Antibody variants against a Bacteroidota arsenate reductase

Target, arsenate reductase (glutaredoxin): MITIYHNNRCSKSRSGLEIVENSGKPFEVKKYLEDVPSEEELKNIISLLKIEPIELVRKNEVIWKENYKGKVLSDAEIISAMIQNPKLIERPIVVNGNQAIIGRPQEKILEIL

Starting antibody Fv: VH: DVQLQESGPGLVKPSQSLSLTCSVTGYSIDRVALWNWIRQFPGNKLEWMGYIMNNGNASYNPSLKNRVSITRDTSKNQFFLKLNSVTAEDTARYYCTRLYSVDLYWGQGTLVTVSA VL: DIVMTQSQKFMSTSVGDRVSITCKASQNDDIDVAWYQQKPGQSPKLLIYSISDRHTGVPDRFTGSGSGTDFTLTINNMKSEDLADYFCQQGMIGGGTFGAGTKLELK

Predicted complex (target, then binder):
């Protein structure tokens, strides 16, 4: 089962969704801005991505620059920031079983299909 | 390494269909990738035409959607371009490509002239 | 659809120069940009993807930059083998929409 964390206003997220749709594999779409991931879900995503939490943050967002930039933050604080402000979460994220990837560029999604 | 080679008629008459073959060696077209057709017009403008995935599902440039189809024959390790109702404006060098992740392999291209 | 405009069709340069080739997108929609080099008689070659990431084997004198709608391919210390056509492209690598190209010439 493939899950794509999607923002329809993002061109890379739309292109990533097209790749997943055309793969012919069963998938679900999670609109993470409307249905915010739980702490446990986000931790699992980060673990599958094999990244540090800060690497999932969209650091150019105004919310990040105004409230978090330049501060020394724990992993828990970074995760909490993304849950409280889901616009901070980089997209699209594609999860397929025990593999995950950030679809940037969207073509990397092919690596886990 | 993956090698792609385009083949087909070099001359097509207006209103007919353009049909091209991409022969692939060194990689099975059944493996995960996007198999594209891209053309380059006189004056160098590049236009993506569409792709077919390893499972046979295709996606097309909306500007060509009514005229283009891309298909495959896995037993021959080939994929194909068909472009209907051609005009002189379809005269171009046609390339097939393989995209996997960020790796893009091109054929050498084949010139197709549309002329009466 | 997003139109990619390379306003200069030709650019004259000399070996050793720093050359900047520009590309402007018609919309600011989180645009991902790739750059290609094409030498006479050859197929295009991917240089840069994701705005600034060099593809494997591309010399570091090629750099990509930009944000919003304005994107630049820069060649530092231009070499004679860099004389070619250069294309920007938005969207999926090898797909989406391409600029019309910029030909880099001597002088």
């Amino acid at each position: 089962m493939i899950t794509i964390y999607h923002n329809n206003r993002c061109s890379k997220s739309r292109s990533g969704l097209e790749i997943v749709e055309n793969s012919g594999k069963p998938f679900e779409v999670k609109k993470y801005l409307e249905d915010v991931p739980s702490e446990e879900e986000l931790k699992n995503i980060i673990s599958l991505l094999k990244i540090e939490p800060i690497e999932l943050v969209r650091k150019n967002e105004v919310i990040w620059k105004e409230n978090y930039k330049g501060k020394v933050l724990s992993d828990a604080e970074i995760i909490s920031a993304m849950i409280q402000n889901p616009k901070l979460i980089e997209r699209p994220i594609v999860v397929n079983g025990n593999q995950a990837i950030i679809g940037r560029p969207q073509e990397k999604i092919l690596e886990i299909l | 390494d993956v090698q792609l080679q385009e083949s087909g008629p070099g001359l097509v008459k207006p209103s007919q269909s353009l049909s091209l073959t991409c022969s692939v060696t060194g990689y099975s077209i059944d493996r995960v990738a996007l198999w594209n057709w891209i053309r380059q017009f006189p004056g160098n403008k590049l236009e993506w035409m569409g792709y077919i995935m390893n499972n046979g599902n295709a996606s097309y440039n909306p500007s060509l959607k009514n005229r283009v189809s891309i298909t495959r024959d896995t037993s021959k390790n080939q994929f194909f371009l068909k472009l209907n109702s051609v005009t002189a404006e379809d005269t171009a060098r046609y390339y097939c490509t393989r995209l996997y992740s960020v790796d893009l392999y091109w054929g050498q291209g084949t010139l197709v002239t549309v002329s009466a | 659809d997003i139109v990619m405009t390379q306003s200069q069709k030709f650019m004259s340069t000399s070996v050793g120069d720093r050359v900047s080739i520009t590309c402007k997108a018609s919309q600011n929609d989180d645009i991902d940009v790739a750059w290609y080099q094409q030498k006479p008689g050859q197929s295009p070659k991917l240089l840069i993807y994701s705005i600034s990431d060099r593809h494997t084997g591309v010399p570091d004198r090629f750099t990509g930059s930009g944000s919003g709608t304005d994107f630049t391919l820069t060649i530092n210390n231009m070499k004679s083998e860099d004389l070619a056509d250069y294309f920007c492209q938005q969207g999926m690598i090898g797909g989406g929409t391409f600029g019309a190209g910029t030909k880099l010439e001597l002088k």

Residues marked HC or LC belong to the antibody's heavy or light chain, numbered sequentially along each; unmarked residues are the target's. All structures and outcomes here are model predictions, and none has been checked by experiment.

The site includes a helix carrying Lys12, Glu18, Asn22 and Ser23, and a stretch from Arg104 to Leu113. Initially, CDR-H2 hydrogen-bonds to Glu18, Asn22 and Ser23, while CDR-H1 and CDR-H3 cover Leu110 and its neighbors. CDR-L3 meets Glu107, and CDR-L1 aspartates face a basic patch including Arg91 and Arg104. Each variant is built on the current lead, at first the starting antibody, and compared with it.

1. HC S101T with LC D32R/S50N ranks far worse. HC Ser101 hydrogen-bonds to Glu111, but the threonine ends up by Ile19, Asn22 and Leu110 as the antibody repositions. LC Arg32 leaves Lys12 for salt bridges with Glu18 and Glu21, and LC Asn50 bonds to Ser11, Arg14 and Ser15. These gains apparently cannot replace the original fit, including the lost bridge from LC Asp30 to Arg104.

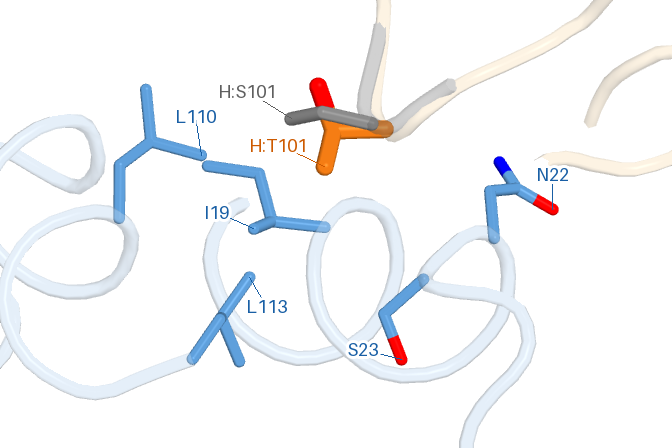
HC S101T near Ile19, Asn22 and Leu110, with the old binder overlaid on the new pose (old side chain gray, new orange, target residues blue). Here and below, any dashes link polar atoms that lie close in one sampled model; the text goes by what most predictions agree on, which may be fewer bonds.

2. With HC Y100N and LC I93M, predicted affinity falls steeply. The model cannot place this variant reliably. In the lead, HC Tyr100 lies against Leu110 and Glu111, and LC Ile93 against Glu107. Losing the aromatic ring's broad surface is a plausible cause, though the swaps are not separated.

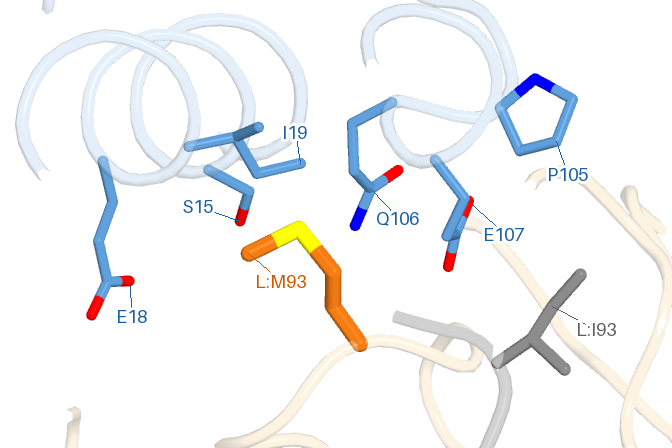
LC I93M overlaid on the earlier pose, near Ile19, Gln106 and Glu107.

3. HC L99E/S101H with LC I93H is strongly disfavored by the calculation. No dependable complex emerges. HC Leu99 and LC Ile93 normally touch Glu107, so a glutamate at HC 99 may repel it. Histidine at HC 101 may also be too bulky beside Glu111.

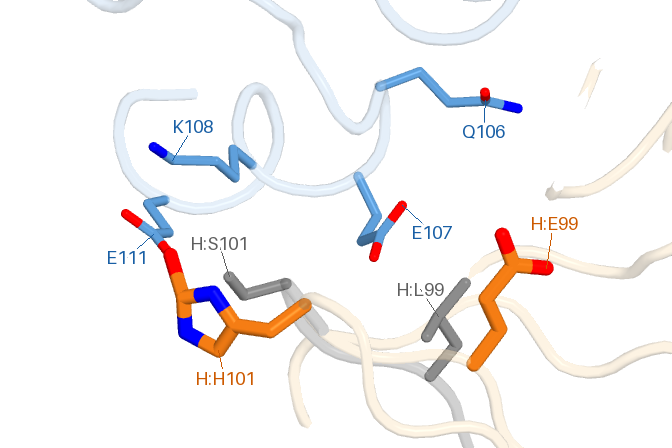
HC S101H/L99E with Glu107, Lys108 and Glu111.

4. HC Y51N/S59D/S101A is expected to hurt badly. The binding mode is again unresolved. The original HC side chains hydrogen-bond to Asn22, Glu18 and Glu111, respectively. Asparagine has less reach than tyrosine, aspartate could repel Glu18, and alanine lacks a hydroxyl, so any of them might contribute.

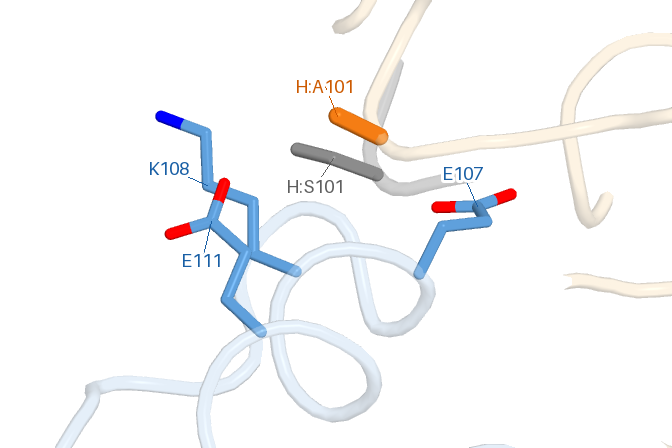
HC S101A overlaid on the earlier pose, near Glu107 and Glu111.

5. HC M53P with LC D32F/M92L ranks much worse. LC Phe32 adds Arg104 and Pro105 to its Lys12 contact, and LC Leu92 stays against Glu107. However, HC Pro53 keeps Asn22 but loses Ser23, the antibody moves, and HC Asn55 and HC Asn57 lose bonds to the target backbone. Proline's rigidity may disturb CDR-H2.

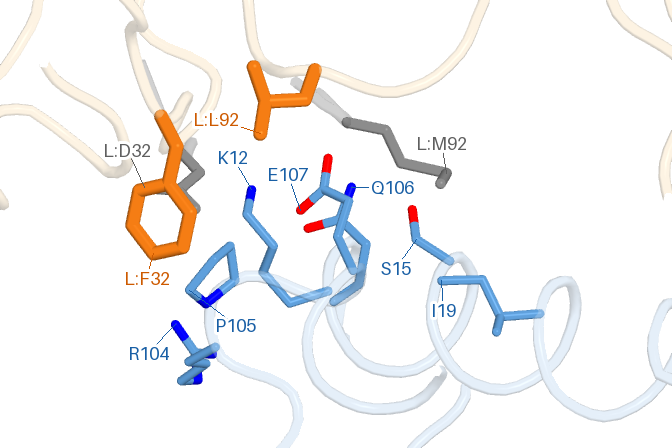
LC D32F/M92L near Lys12, Arg104, Pro105 and Glu107.

6. LC M92F/G94S is expected to help. The phenylalanine retains methionine's contact with Glu107 and adds Pro105, whose ring suits an aromatic partner. Where glycine had no lasting contact, LC Ser94 hydrogen-bonds to Gln106 through backbone and to Glu107 through both backbone and side chain. LC Ile93 gives up its hold on Glu107, apparently an acceptable trade. Both swaps enter the current lead.

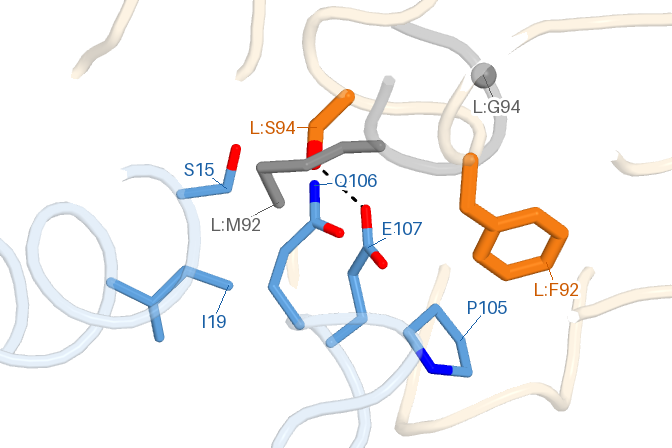
LC M92F/G94S beside Pro105, Gln106 and Glu107.

7. Predicted affinity falls with HC M53W and LC S94H. The tryptophan keeps Asn22 and trades Ser23 for Ile19 and Leu110. The histidine bonds to Ser15 instead of Gln106 and Glu107. LC Phe92 also leaves Pro105, and HC Ser59 loses Glu18, suggesting that the larger rings displace useful contacts.

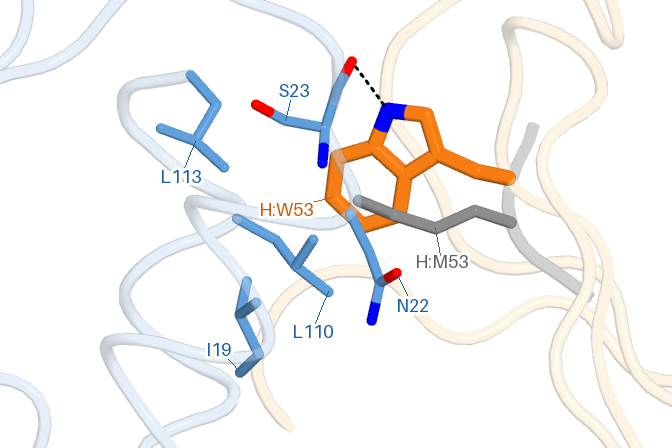
HC M53W among Ile19, Asn22, Ser23 and Leu110.

8. The calculation favors HC V32I with LC I93M/G95H. Isoleucine's extra carbon extends the hydrophobic contact from Leu110 to Leu113. LC His95 lies against Glu18 and hydrogen-bonds to it, which glycine did not, and HC Tyr51 gains a bond there too. LC 93 only grazes Glu107 before and after, while LC Phe92 loses its contact with that residue. All three swaps carry forward, their individual shares unknown.

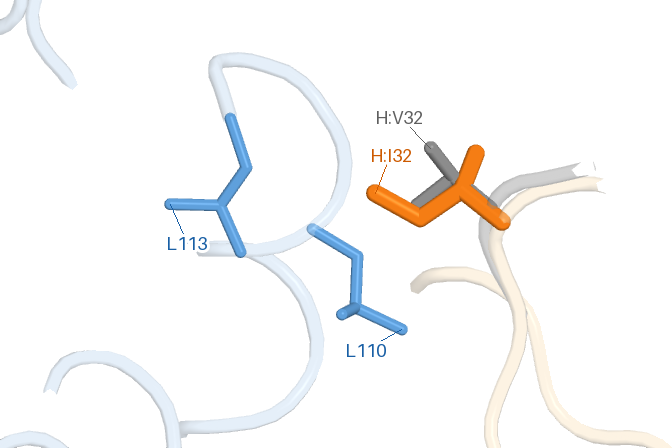
HC V32I beside Leu110 and Leu113.

9. HC Y51T/S101Y with LC D29G ranks far worse. The short threonine loses the bonds of HC Tyr51 to Glu18 and Asn22, and HC Tyr101 sits against Pro105 instead of bonding to Glu111. LC Gly29 gains a backbone bond to Arg14, where aspartate only brushed Arg9 and Ser11. The antibody settles differently, and HC Ile32 loses Leu113.

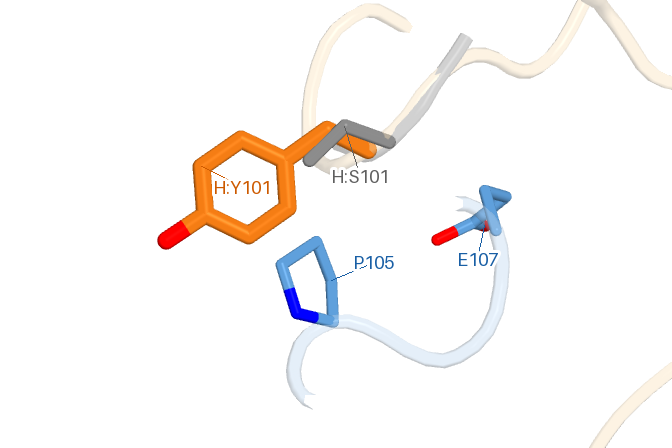
HC S101Y near Pro105 and Glu107, with the old binder overlaid on the new pose.

10. For HC L34R/L99I/S101V, predicted affinity falls sharply. Without a trustworthy structure, only the old contacts guide us. Arginine puts a charge where HC Leu34 meets the nonpolar Leu110, and valine cannot supply the hydroxyl that HC Ser101 offers Glu111. The effect of isoleucine at HC 99, next to Glu107, is unclear.

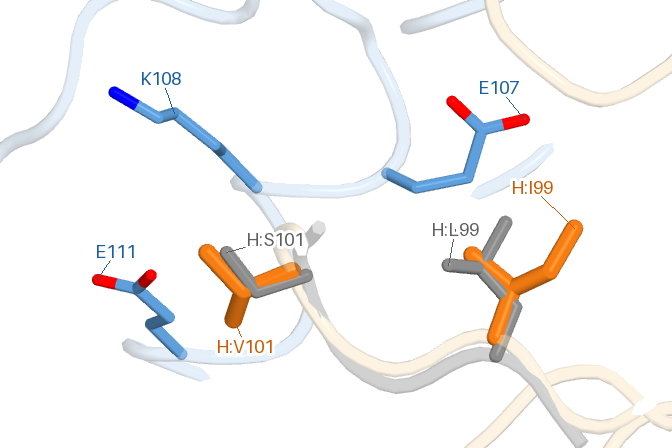
HC S101V/L99I overlaid on the earlier pose, near Glu107 and Glu111.

11. HC Y51F/V102D with LC D32A is heavily disfavored by the calculation. HC Phe51 touches Glu18 but lacks the hydroxyl for bonding to it or Asn22. HC Asp102 exchanges valine's contacts with Pro105 and Lys108 for a Lys12 salt bridge and a backbone bond to Glu107, whose like charge lies close. LC Ala32 scarcely reaches Lys12. In the altered orientation, HC Leu34 loses Leu110 and HC Ile32 loses Leu113.

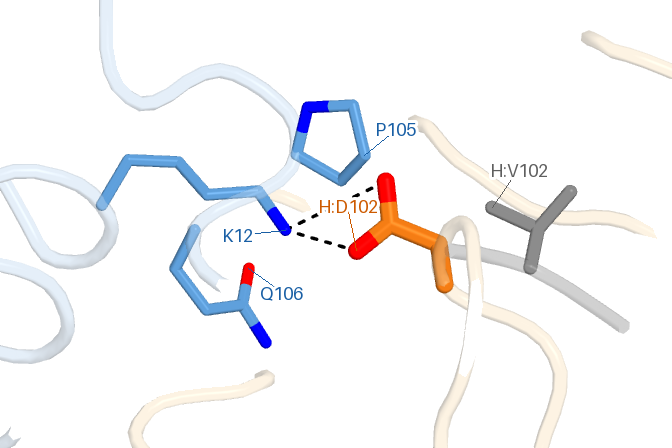
HC V102D near Lys12, Pro105 and Gln106, with the old binder overlaid on the new pose.

12. HC I32V with LC F92M/S94G is expected to hurt greatly. These swaps restore starting residues. HC Val32 no longer reaches Leu113, LC Met92 trades Pro105 for a backbone bond to Glu107, and LC Gly94 loses the bonds to Gln106 and Glu107. This supports the earlier swaps as a group, without showing which matters most.

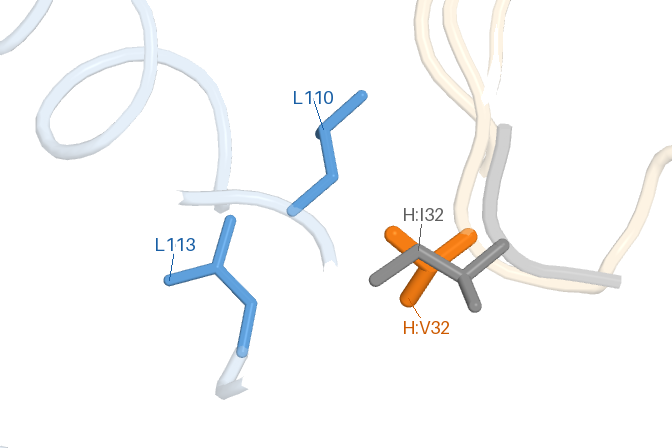
HC I32V beside Leu110 and Leu113.

13. HC D30T/A58T ranks about the same. Neither residue at HC 30 makes lasting contact with the target. HC Thr58 forms a backbone bond to Asn22, which alanine only skims, but this brings no clear benefit. The current lead stays.

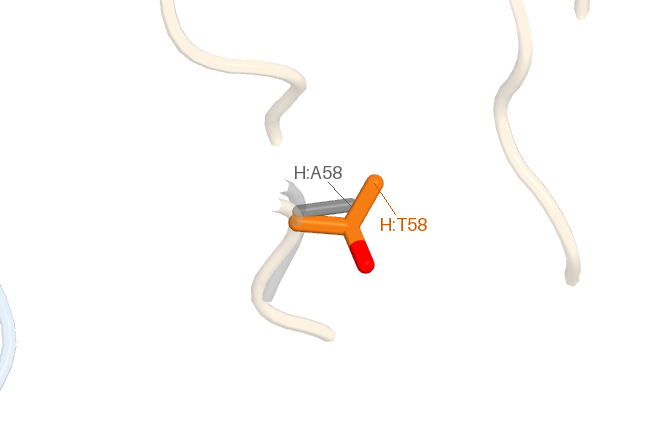
HC A58T, with no target residue near enough to be drawn.

14. Predicted affinity rises with HC D30T/A58T/L99V. HC Thr30 remains off the target, and HC Thr58 only brushes Asn22. Since that pair alone is neutral, the comparison points to HC L99V, at least in their company. Valine keeps leucine's Glu107 contact, while HC Ser101 gains a backbone-to-backbone bond with Glu107 and LC Phe92 touches it again. The smaller side chain may let both loops settle closer. All three swaps join the current lead.

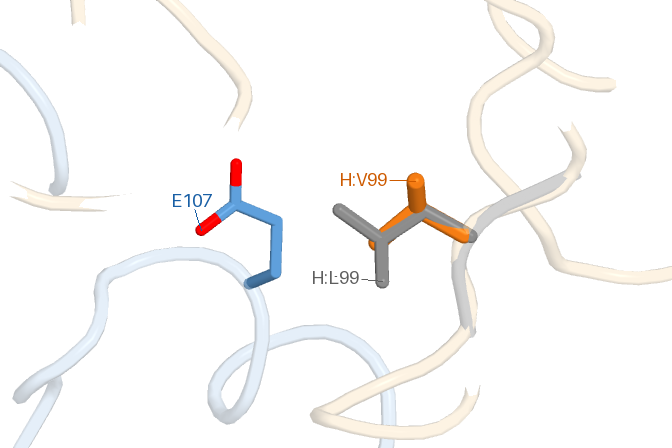
HC L99V next to Glu107.

15. HC I32L/Y51K/N55H ranks much worse. HC Leu32 holds Leu113 but loses Leu110. HC Lys51 forms a salt bridge with Glu18 but gives up Asn22, and HC His55 merely rests against Ser23, where asparagine bonded to the backbone of Asn22 and Ser23. HC Asn57 loses its bond too. A new charge pair seems a poor substitute for this network.

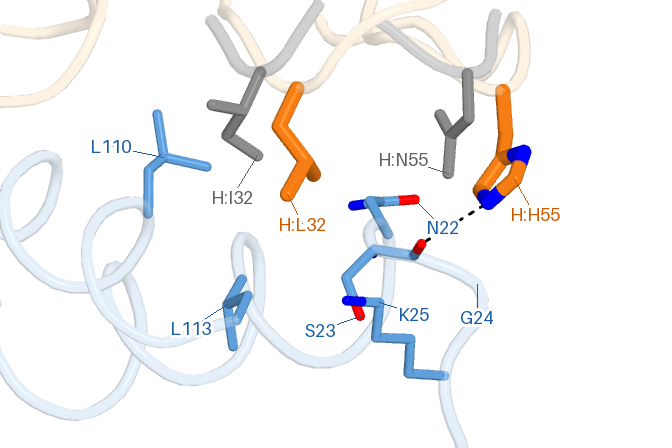
HC N55H/I32L with Asn22, Ser23, Leu110 and Leu113.

16. HC I32L with LC D30W/S50N is disfavored by the calculation. Here HC Leu32 preserves both leucine contacts, and LC Asn50 bonds to the Arg104 backbone, which serine only approaches. LC Trp30 lies against Arg58 but forfeits aspartate's salt bridges to Arg58, Arg91 and Arg104. That loss probably outweighs removing a like charge near Glu90.

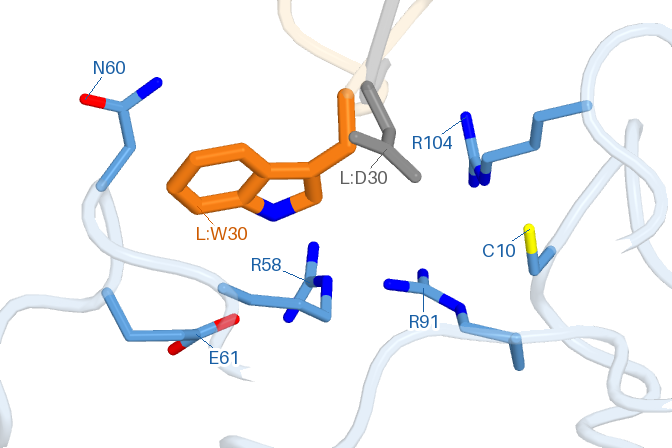
LC D30W near Arg58, Arg91 and Arg104.

17. HC V99A with LC F92P/S94N is expected to hurt severely. HC Ala99 hardly reaches Glu107, suggesting a limit to useful trimming. LC Pro92 loses phenylalanine's close fit against Pro105 and Glu107, and LC Asn94 fails to reproduce serine's bonds to Gln106 and Glu107. LC His95 also loses its bond to Glu18.

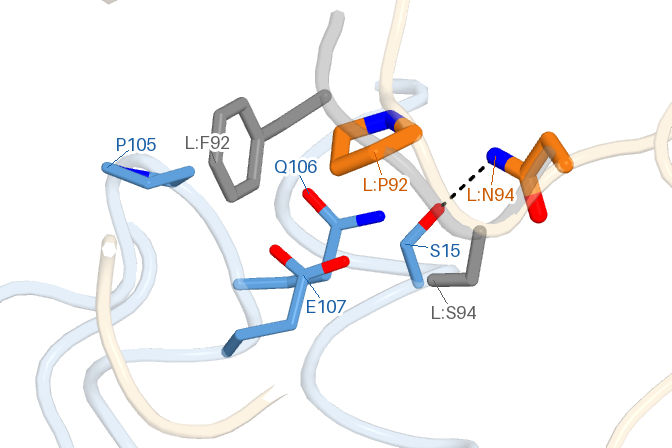
LC F92P/S94N near Pro105, Gln106 and Glu107.

The best design is variant 14, carrying HC D30T/V32I/A58T/L99V and LC M92F/I93M/G94S/G95H. It ranks far better than the start, and its interface is predicted with confidence.

Final sequence: VH: DVQLQESGPGLVKPSQSLSLTCSVTGYSITRIALWNWIRQFPGNKLEWMGYIMNNGNTSYNPSLKNRVSITRDTSKNQFFLKLNSVTAEDTARYYCTRVYSVDLYWGQGTLVTVSA VL: DIVMTQSQKFMSTSVGDRVSITCKASQNDDIDVAWYQQKPGQSPKLLIYSISDRHTGVPDRFTGSGSGTDFTLTINNMKSEDLADYFCQQGFMSHGTFGAGTKLELK

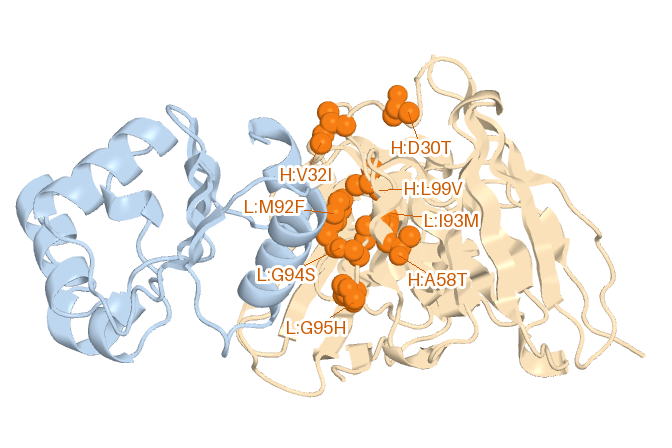
The whole final complex, with the target pale blue, the binder pale orange and side chains that differ from the start as orange spheres.

The predictions favor nonpolar cover for Leu110 and Leu113 from HC Ile32, HC Leu34 and the ring of HC Tyr100, and for Pro105 from LC Phe92 and HC Val102. Around Gln106, Glu107 and Glu111, they favor compact, uncharged residues: valine at HC 99 and serines at HC 101 and LC 94. Glu18, Asn22 and Ser23 suit hydrogen-bonding partners, supplied by HC Tyr51, HC Asn55, HC Asn57, HC Ser59 and LC His95. The arginine patch suits an acidic residue at LC 30.

The calculations argue against acids near Glu107, charge against Leu110, and prolines at HC 53 or LC 92. Every variant replacing HC Tyr51 or HC Ser101 ranks far worse, although none changes either alone. New contacts that come with a displaced antibody are consistently disfavored, so the predictions favor extending this interface while preserving its existing hydrogen bonds.